Substitutions in a nanobody against a PTS subunit IIA

The target is PTS lactose/cellobiose transporter subunit IIA from Lactobacillaceae: MDNADLEKQFNLISLAGTAKSLAYDAINKAADGDYDGAKEDLKQSDEILGKTHDIQVGDIQDLVNGDDSKKINLIDVHAQDHLMSAIEVRNLSEIIINMYQKLRSENKHE

The starting nanobody, numbered sequentially rather than by an antibody scheme, is: QVKLEESGGGSVQAGGSLRLSCAASGHTGRGYLMGWFRQVPGKEREGVARILSIDGSAWYADSVRDRFTISQDNAKNTVYLQMNSLKLEDTAIYYCTLTAAGPWGSGTALRVWGQGTQVTVSS

This is the structural model for those sequences.
């Protein structure tokens, strides 16, 4: 793996982490009743995850095109782990935000 | 520990310009999101502008689009907010923020806020 490949994988890990932090922040905002701010955080999380998806698609295309210099190593697996974690946290965050909204709406009728 | 140092606030007449800066220290990662929120007393903080460090992608609130420009100096881990054509409604406390990957294995966000800087626009 050359230096450009290592830098790509570290960038992917960093972007995944930032997207995950936005998703956690969205939950905290929803817990405080700030649903607009929570949804803004999720939109930014999605945009960042989109950038990681474009990187991942390029790697798959290289493998399909028979580029034998593209080997899978531990940093590739580690970067994928970070991406999967960020995607799952982002998706769960949306569910949790909706639960806060639903519970608060029901409590207003009491 | 990440710290944010803000500068550049003050008072200006409507139509004038100000430039805010925010320098991050103690942060060595990439892919962080830096920018500003603003708060009028008694109201919630609202996003103003943000920039993604890796590719320079920027986002702006509709109320400031075309008047404010966010930029970065990656060598200094510093972002700048150029505020032109300032209006009375731009009066607020402006808080720099940084969002990045949290600590390994944590379920917590890394989001850091600056101390805030006052911007006052007068007629």
């Amino acid at each position: 793996m050359d230096n450009a490949d290592l830098e790509k994988q570290f960038n992917l890990i960093s972007l995944a982490g930032t997207a995950k932090s936005l998703a956690y922040d969205a939950i905290n905002k929803a817990a405080d009743g700030d649903y607009d701010g929570a949804k803004e955080d999720l939109k930014q999380s999605d945009e960042i995850l989109g950038k990681t998806h474009d990187i991942q698609v390029g790697d798959i295309q290289d493998l399909v095109n028979g580029d034998d210099s593209k080997k899978i190593n531990l940093i590739d697996v580690h970067a994928q782990d970070h991406l999967m974690s960020a995607i799952e946290v982002r998706n769960l965050s949306e569910i949790i935000i909706n639960m806060y909204q639903k519970l608060r709406s029901e409590n207003k009728h009491e | 520990q990440v710290k944010l140092e803000e500068s550049g606030g003050g008072s200006v007449q409507a139509g004038g310009s100000l430039r805010l800066s925010c320098a991050a220290s103690g942060h060595t990662g990439r892919g962080y999101l830096m920018g500003w929120f603003r708060q009028v007393p008694g109201k919630e903080r609202e996003g103003v502008a943000r920039i993604l460090s890796i590719d320079g992608s920027a986002w702006y609130a509709d109320s400031v689009r075309d008047r404010f420009t966010i930029s970065q100096d990656n060598a200094k881990n510093t972002v700048y907010l150029q505020m032109n054509s300032l209006k009375l409604e731009d009066t607020a406390i402006y808080y720099c923020t940084l969002t990045a990957a949290g600590p390994w294995g944590s379920g917590t966000a890394l989001r850091v806020w600056g101390q805030g800087t006052q911007v006052t626009v007068s007629s």

The site is mostly helical. It includes the target's nonpolar Leu15, Leu22 and Ile48, polar Ser14, Thr18, Ser21 and Gln44, acidic Asp25, Glu40 and Asp41, and basic Lys51. All structures and outcomes here are computed, not measured, and real binding may differ. Each step alters the binder and is compared with the reference, the best design up to that point.

1. In CDR3, Thr99 rests against target Leu22, and Leu110 has a backbone hydrogen bond to target Ser21. Is Thr99→Val + Leu110→Pro likely to make the binder stickier? Yes, it is predicted to be stickier, and both substitutions carry forward in the new reference. Val99 lies against Ser21 as well as Leu22, Pro110 has no lasting contact, and binder Leu33 and Trp59 now meet target Gln44. Trading a hydroxyl for a methyl beside a leucine plausibly helps, though proline may also contribute by stiffening the loop.

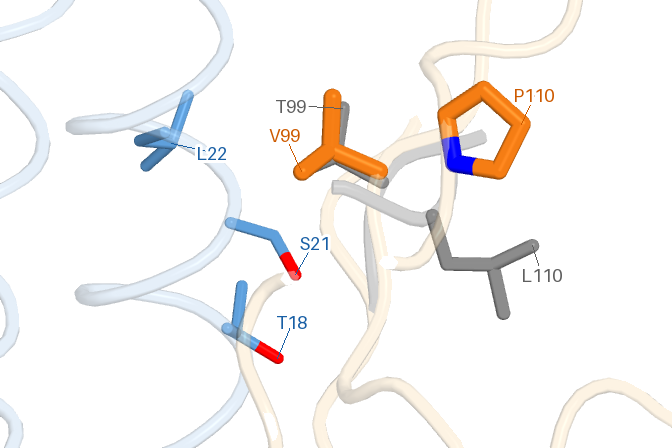
Thr99→Val + Leu110→Pro near target Thr18, Ser21 and Leu22, with old side chains gray, new ones orange and target residues blue. Here and below, any dashes link polar atoms that lie close in one sampled model; the text follows the consensus of the predictions, so the two can differ.

2. Val99 sits against target Ser21 and Leu22, while Gly102, also in CDR3, has no stable contact. How does Val99→Ser + Gly102→Ser look for binding? Very poor; predicted binding deteriorates sharply. No reliable complex emerges. A small polar serine may cover Leu22 badly, but either substitution could be responsible.

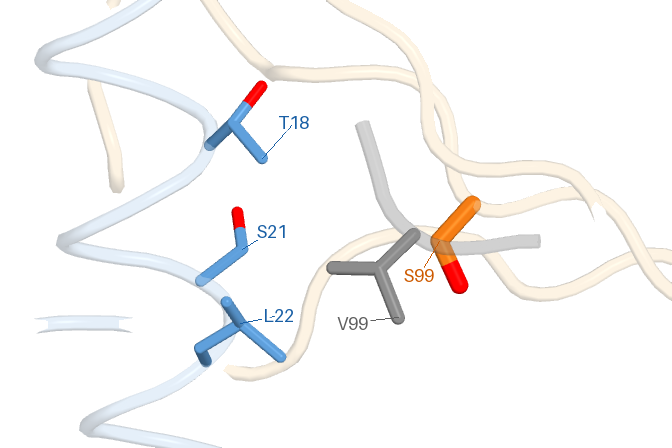
Val99→Ser beside target Thr18, Ser21 and Leu22.

3. Next to Val99 and its contact with target Leu22, Ala100 hydrogen-bonds to target Ser21 through its backbone. Is Val99→Ser + Ala100→Tyr something I'd regret ordering? Probably; predicted binding gets much worse. Again the binder cannot be placed with confidence. Ser99 is common to this step and the last, which suggests that the position needs a nonpolar surface.

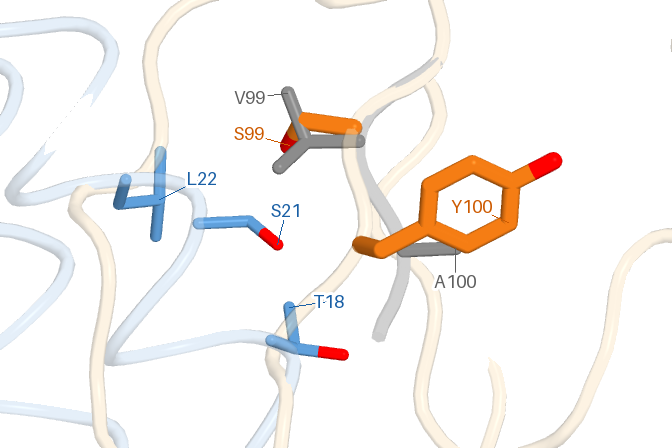
Val99→Ser + Ala100→Tyr laid onto the reference pose, near target Thr18, Ser21 and Leu22.

4. Arg30 in CDR1 pairs with target Glu7 and hydrogen-bonds to Asn11. Arg111 in CDR3 forms salt bridges to target Asp25 and Asp41, despite the like-charged Lys29 nearby. Does Arg30→Gly + Arg111→Asn increase binding, decrease it or leave it unchanged? The prediction is a large decrease. Gly30 only grazes target Ser14, Asn111 hydrogen-bonds to Asp25 but misses Asp41, and binder Arg50 loses its salt bridge to target Glu40. Removing positive charge from an acidic surface is a likely cause.

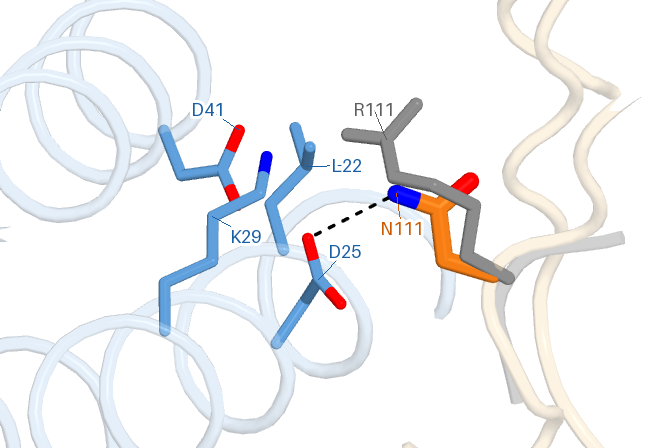
Arg111→Asn with target Asp25, Lys29 and Asp41.

5. Leu52 in CDR2 nestles among target Leu15, Ile48 and Lys51, and Ala101 in CDR3 lies against target Gly17. How does Leu52→Asn + Ala101→Thr change affinity? It probably lowers it greatly, according to the model, which finds no dependable arrangement. Asparagine may be too polar for that greasy patch, and branched threonine may crowd the helix.

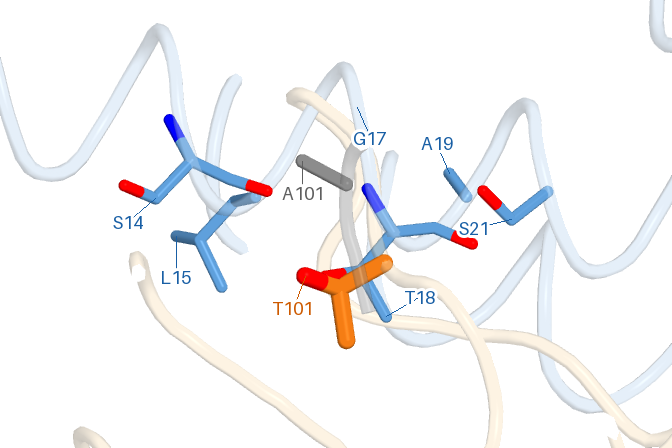
Ala101→Thr laid onto the reference pose, near target Ser14, Gly17, Thr18 and Ser21.

6. Ala101 faces target Gly17, and Arg111 links target Asp25 and Asp41. What's the binding outcome of Ala101→Asn + Arg111→His? A predicted reduction. Asn101 hydrogen-bonds to target Ser14 and spreads over Gly17 and Thr18, while His111 hydrogen-bonds to Asp25. Histidine is short and mostly neutral, so the lost salt bridges may outweigh these additions.

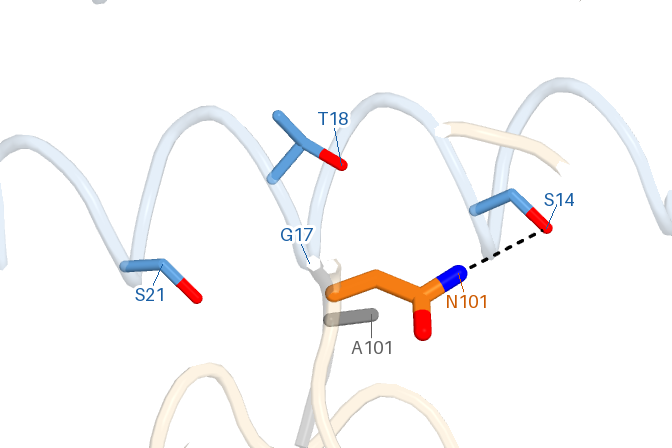
Ala101→Asn beside target Ser14, Gly17, Thr18 and Ser21.

7. Tyr32 in CDR1 just brushes target Thr18, and Asp55 in CDR2 forms a salt bridge with target Lys51. Is Tyr32→Ser + Asp55→Tyr likely to make the binder stickier? No, it is expected to be far less sticky. No convincing binding position is found. Lys51 loses its acidic partner, which may matter, and the Tyr32 ring may have been supporting its own loop.

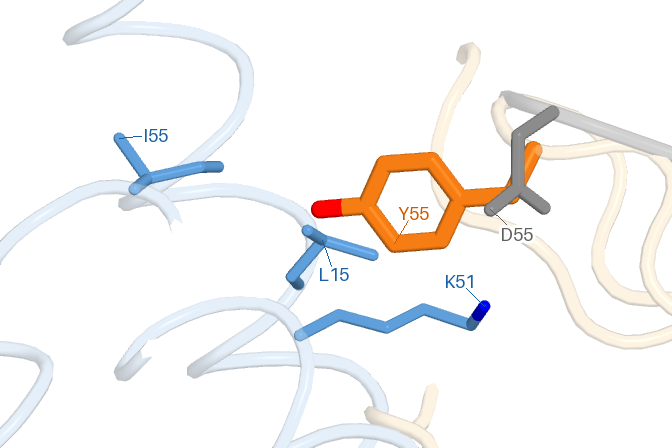
Asp55→Tyr laid onto the reference pose, near target Leu15, Lys51 and Ile55.

8. Gly107 in CDR3 skims target Gly17, Lys20, Ser21 and Tyr24, while Arg111 holds target Asp25 and Asp41. How does Gly107→Ser + Arg111→Gly look for binding? Very poor; modelled binding falls steeply. Ser107 settles against Ser21 and Tyr24, but Gly111 hardly reaches Asp25, and binder Arg50 again parts from target Glu40. The missing arginine seems the likelier culprit.

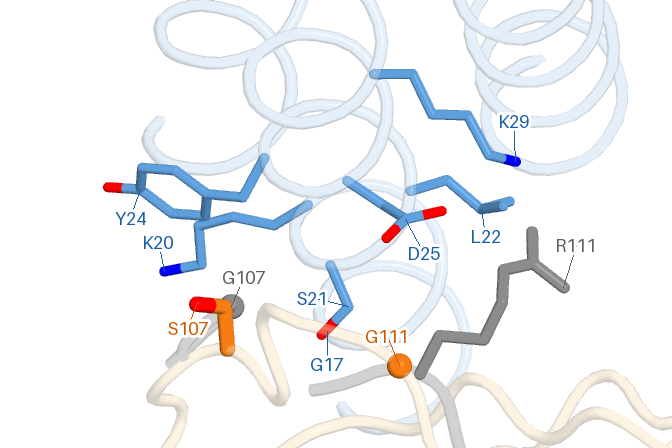
Gly107→Ser + Arg111→Gly with target Ser21, Tyr24, Asp25 and Lys29.

9. The Ala100 backbone bonds to target Ser21, and Gly102 has no regular partner. Is Ala100→Leu + Gly102→Ser something I'd regret ordering? Not really; predicted binding is about the same, and the reference stays. Leu100 keeps the backbone bond and Ser102 adds its own to Ser21, though the extra contact brings no clear gain. Since Ser102 is tolerated here, suspicion for step 2 falls further on Ser99.

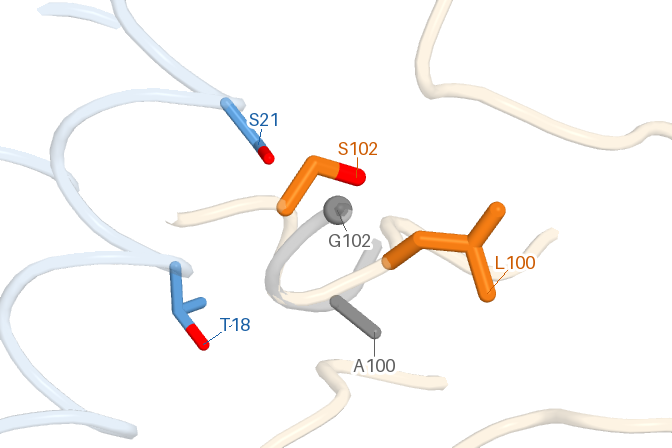
Ala100→Leu + Gly102→Ser beside target Thr18 and Ser21.

10. Ala100 meets target Ser21 through its backbone, and Gly107 lightly touches the same helix. Does Ala100→Arg + Gly107→Tyr increase binding, decrease it or leave it unchanged? Predicted binding is essentially unchanged, so neither substitution is kept. Arg100 retains the bond, and Tyr107 finds no consistent contact. Binder Gly31 and Ala109 gain backbone bonds, perhaps offsetting the loss of Arg50's salt bridge to target Glu40. Position 100 seems to accept varied side chains because its backbone makes the contact.

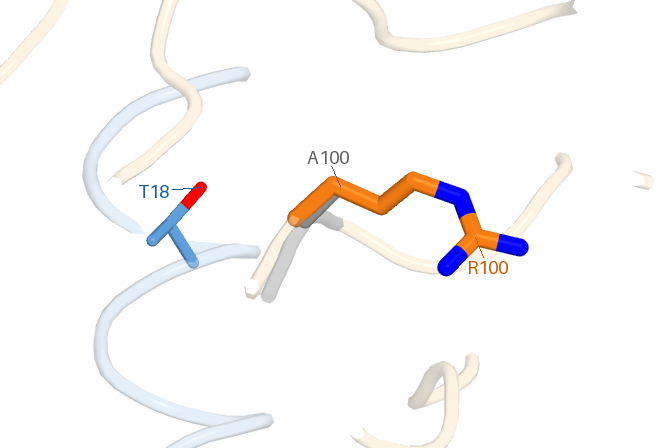
Ala100→Arg near target Thr18.

11. Ser57 in CDR2 hydrogen-bonds to target Lys51, and Gly105 in CDR3 grazes target Gly17, Lys20 and His82. How does Ser57→Lys + Gly105→Ser change affinity? The model suggests a large drop, and gives no trustworthy complex. Lys57 could repel Lys51, or the loop may need glycine's flexibility at 105.

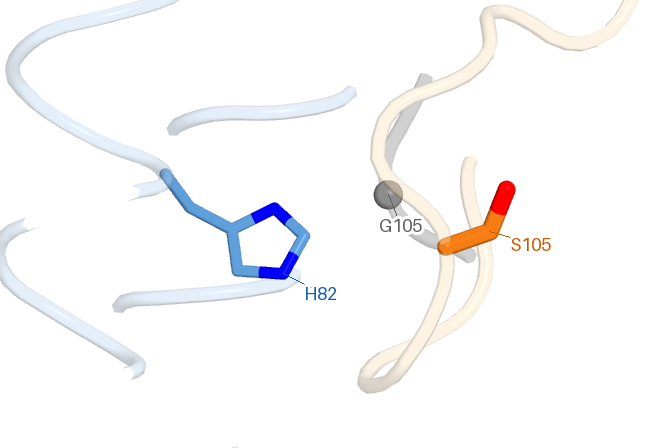
Gly105→Ser near target His82.

12. Leu52 contacts target Leu15, Ile48 and Lys51, and Asp55 pairs with that lysine. What's the binding outcome of Leu52→Glu + Asp55→Glu? A reduction, as modelled. Glu52 scarcely meets Leu15, while Glu55 touches Lys51 without forming a salt bridge. Extra negative charge apparently cannot replace nonpolar contact and a well-placed carboxylate.

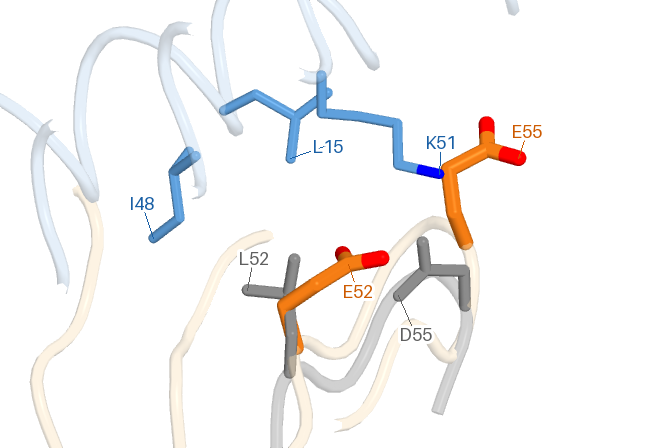
Leu52→Glu + Asp55→Glu with target Leu15, Ile48 and Lys51.

13. Arg30 engages target Glu7 and Asn11, and Arg111 spans target Asp25 and Asp41. Is Arg30→Phe + Arg111→Lys likely to make the binder stickier? No, it is predicted to be much less sticky. Phe30 only brushes target Ser14, Lys111 pairs with Asp25 alone, and binder Arg50 loses its pairing with target Glu40. Lysine keeps the charge but lacks arginine's broad, forked tip, which may explain part of the loss.

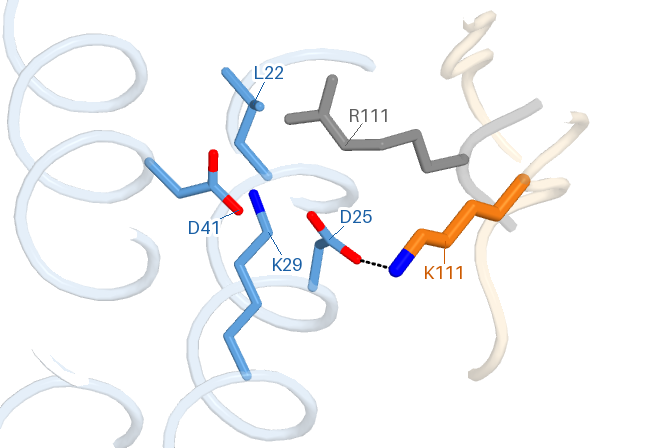
Arg111→Lys with target Asp25, Lys29 and Asp41.

14. In CDR2, Arg50 forms a salt bridge with target Glu40, as Asp55 does with target Lys51. How does Arg50→Thr + Asp55→Leu look for binding? Very poor; expected binding deteriorates badly. The binder's placement becomes uncertain, plausibly because neither neutral replacement can match the charge opposite it.

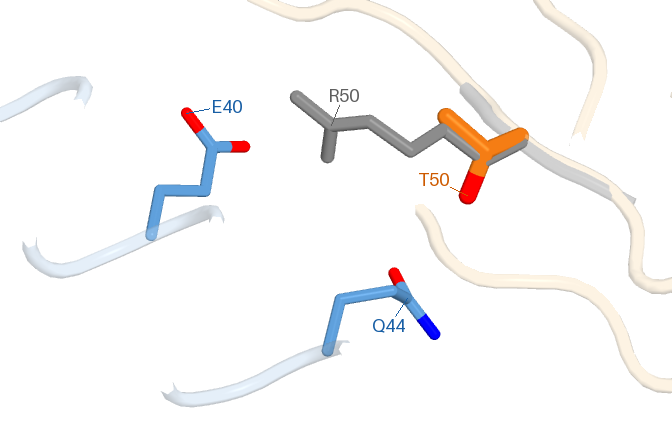
Arg50→Thr laid onto the reference pose, near target Glu40 and Gln44.

15. In CDR1, Arg30 binds target Glu7 and Asn11, and the Gly31 backbone hydrogen-bonds to target Thr18. Is Arg30→Asn + Gly31→Val something I'd regret ordering? No, predicted binding improves, and this becomes the reference, with both substitutions kept. Asn30 has no persistent contact, while Val31 presses against target Ser14 and Leu15, and binder Ile54 leaves Leu15. The valine's nonpolar contact may outweigh the lost polar bonds, although neither substitution is tested alone.

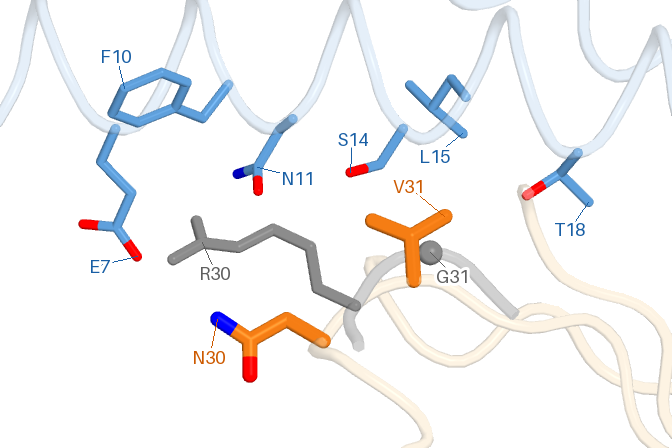
Arg30→Asn + Gly31→Val near target Glu7, Asn11, Ser14, Leu15 and Thr18.

16. Arg50 now bonds to target Glu40 and Gln44, and Leu52 rests on target Leu15 and Lys51. Does Arg50→His + Leu52→Gln increase binding, decrease it or leave it unchanged? A large decrease is predicted. No credible complex forms in the model. Histidine probably lacks the reach and charge for Glu40, and glutamine again puts a polar group beside Leu15.

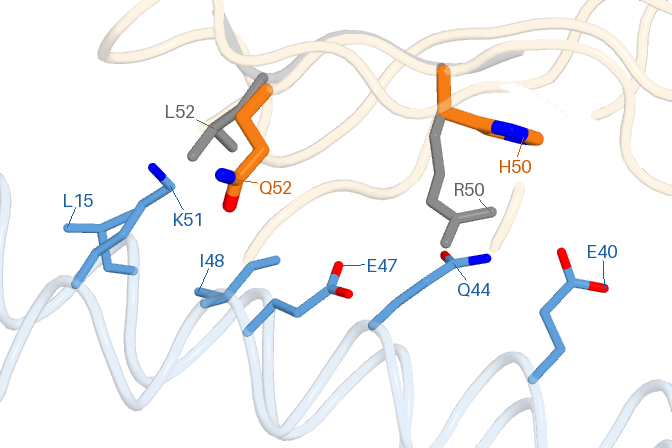
Arg50→His + Leu52→Gln laid onto the reference pose, near target Leu15, Glu40, Gln44 and Lys51.

17. Ala101 lies on target Ser14 and Gly17, and Arg111 still pairs with target Asp25 and Asp41. How does Ala101→Ser + Arg111→Lys change affinity? It probably lowers it, by the model's estimate. Ser101 keeps alanine's contacts, but Lys111 pairs only with Asp25, and binder Arg50 shifts from target Glu40 to Asp41. That rearrangement points toward the lysine as the cause.

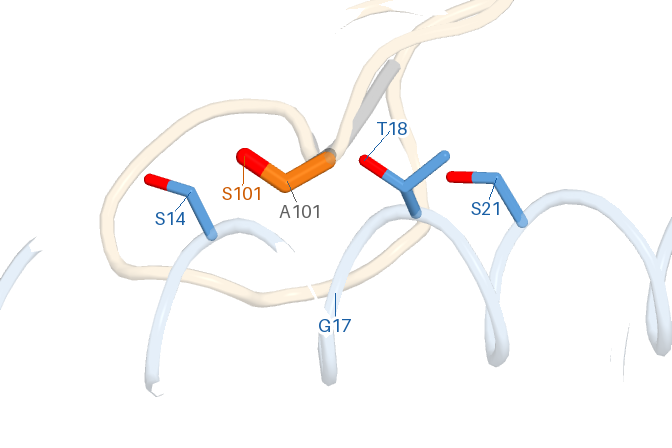
Ala101→Ser beside target Ser14, Gly17, Thr18 and Ser21.

The best design overall comes from step 15 and carries Arg30→Asn + Gly31→Val + Thr99→Val + Leu110→Pro. It is predicted to bind far better than the start, with moderate confidence in its interface. Its sequence is: QVKLEESGGGSVQAGGSLRLSCAASGHTGNVYLMGWFRQVPGKEREGVARILSIDGSAWYADSVRDRFTISQDNAKNTVYLQMNSLKLEDTAIYYCTLVAAGPWGSGTAPRVWGQGTQVTVSS

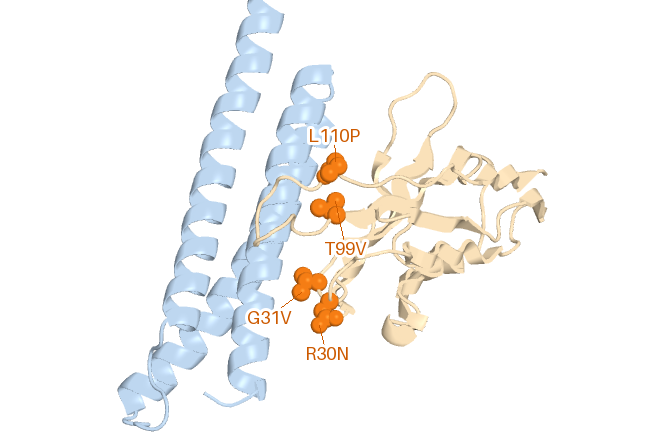
The final complex, with the target pale blue, the binder pale orange and the side chains that differ from the start as orange spheres.

What does this target want from a binder? The predictions favor nonpolar side chains along its helices: Val31 and Leu52 against target Leu15, and Leu33 and Val99 against target Leu22. They also favor matched charges, with Arg111 between target Asp25 and Asp41, Arg50 toward target Glu40, and Asp55, helped by Ser57, at target Lys51. Small Ala101 appears to suit the space over target Gly17, while position 100 can vary and the binder can do without arginine at 30.

The predictions argue against serine at 99, polar or charged residues at 52, neutral replacements at 50 and 55, and replacing Arg111, even with lysine. Because every step pairs substitutions, these preferences for single positions remain inferences.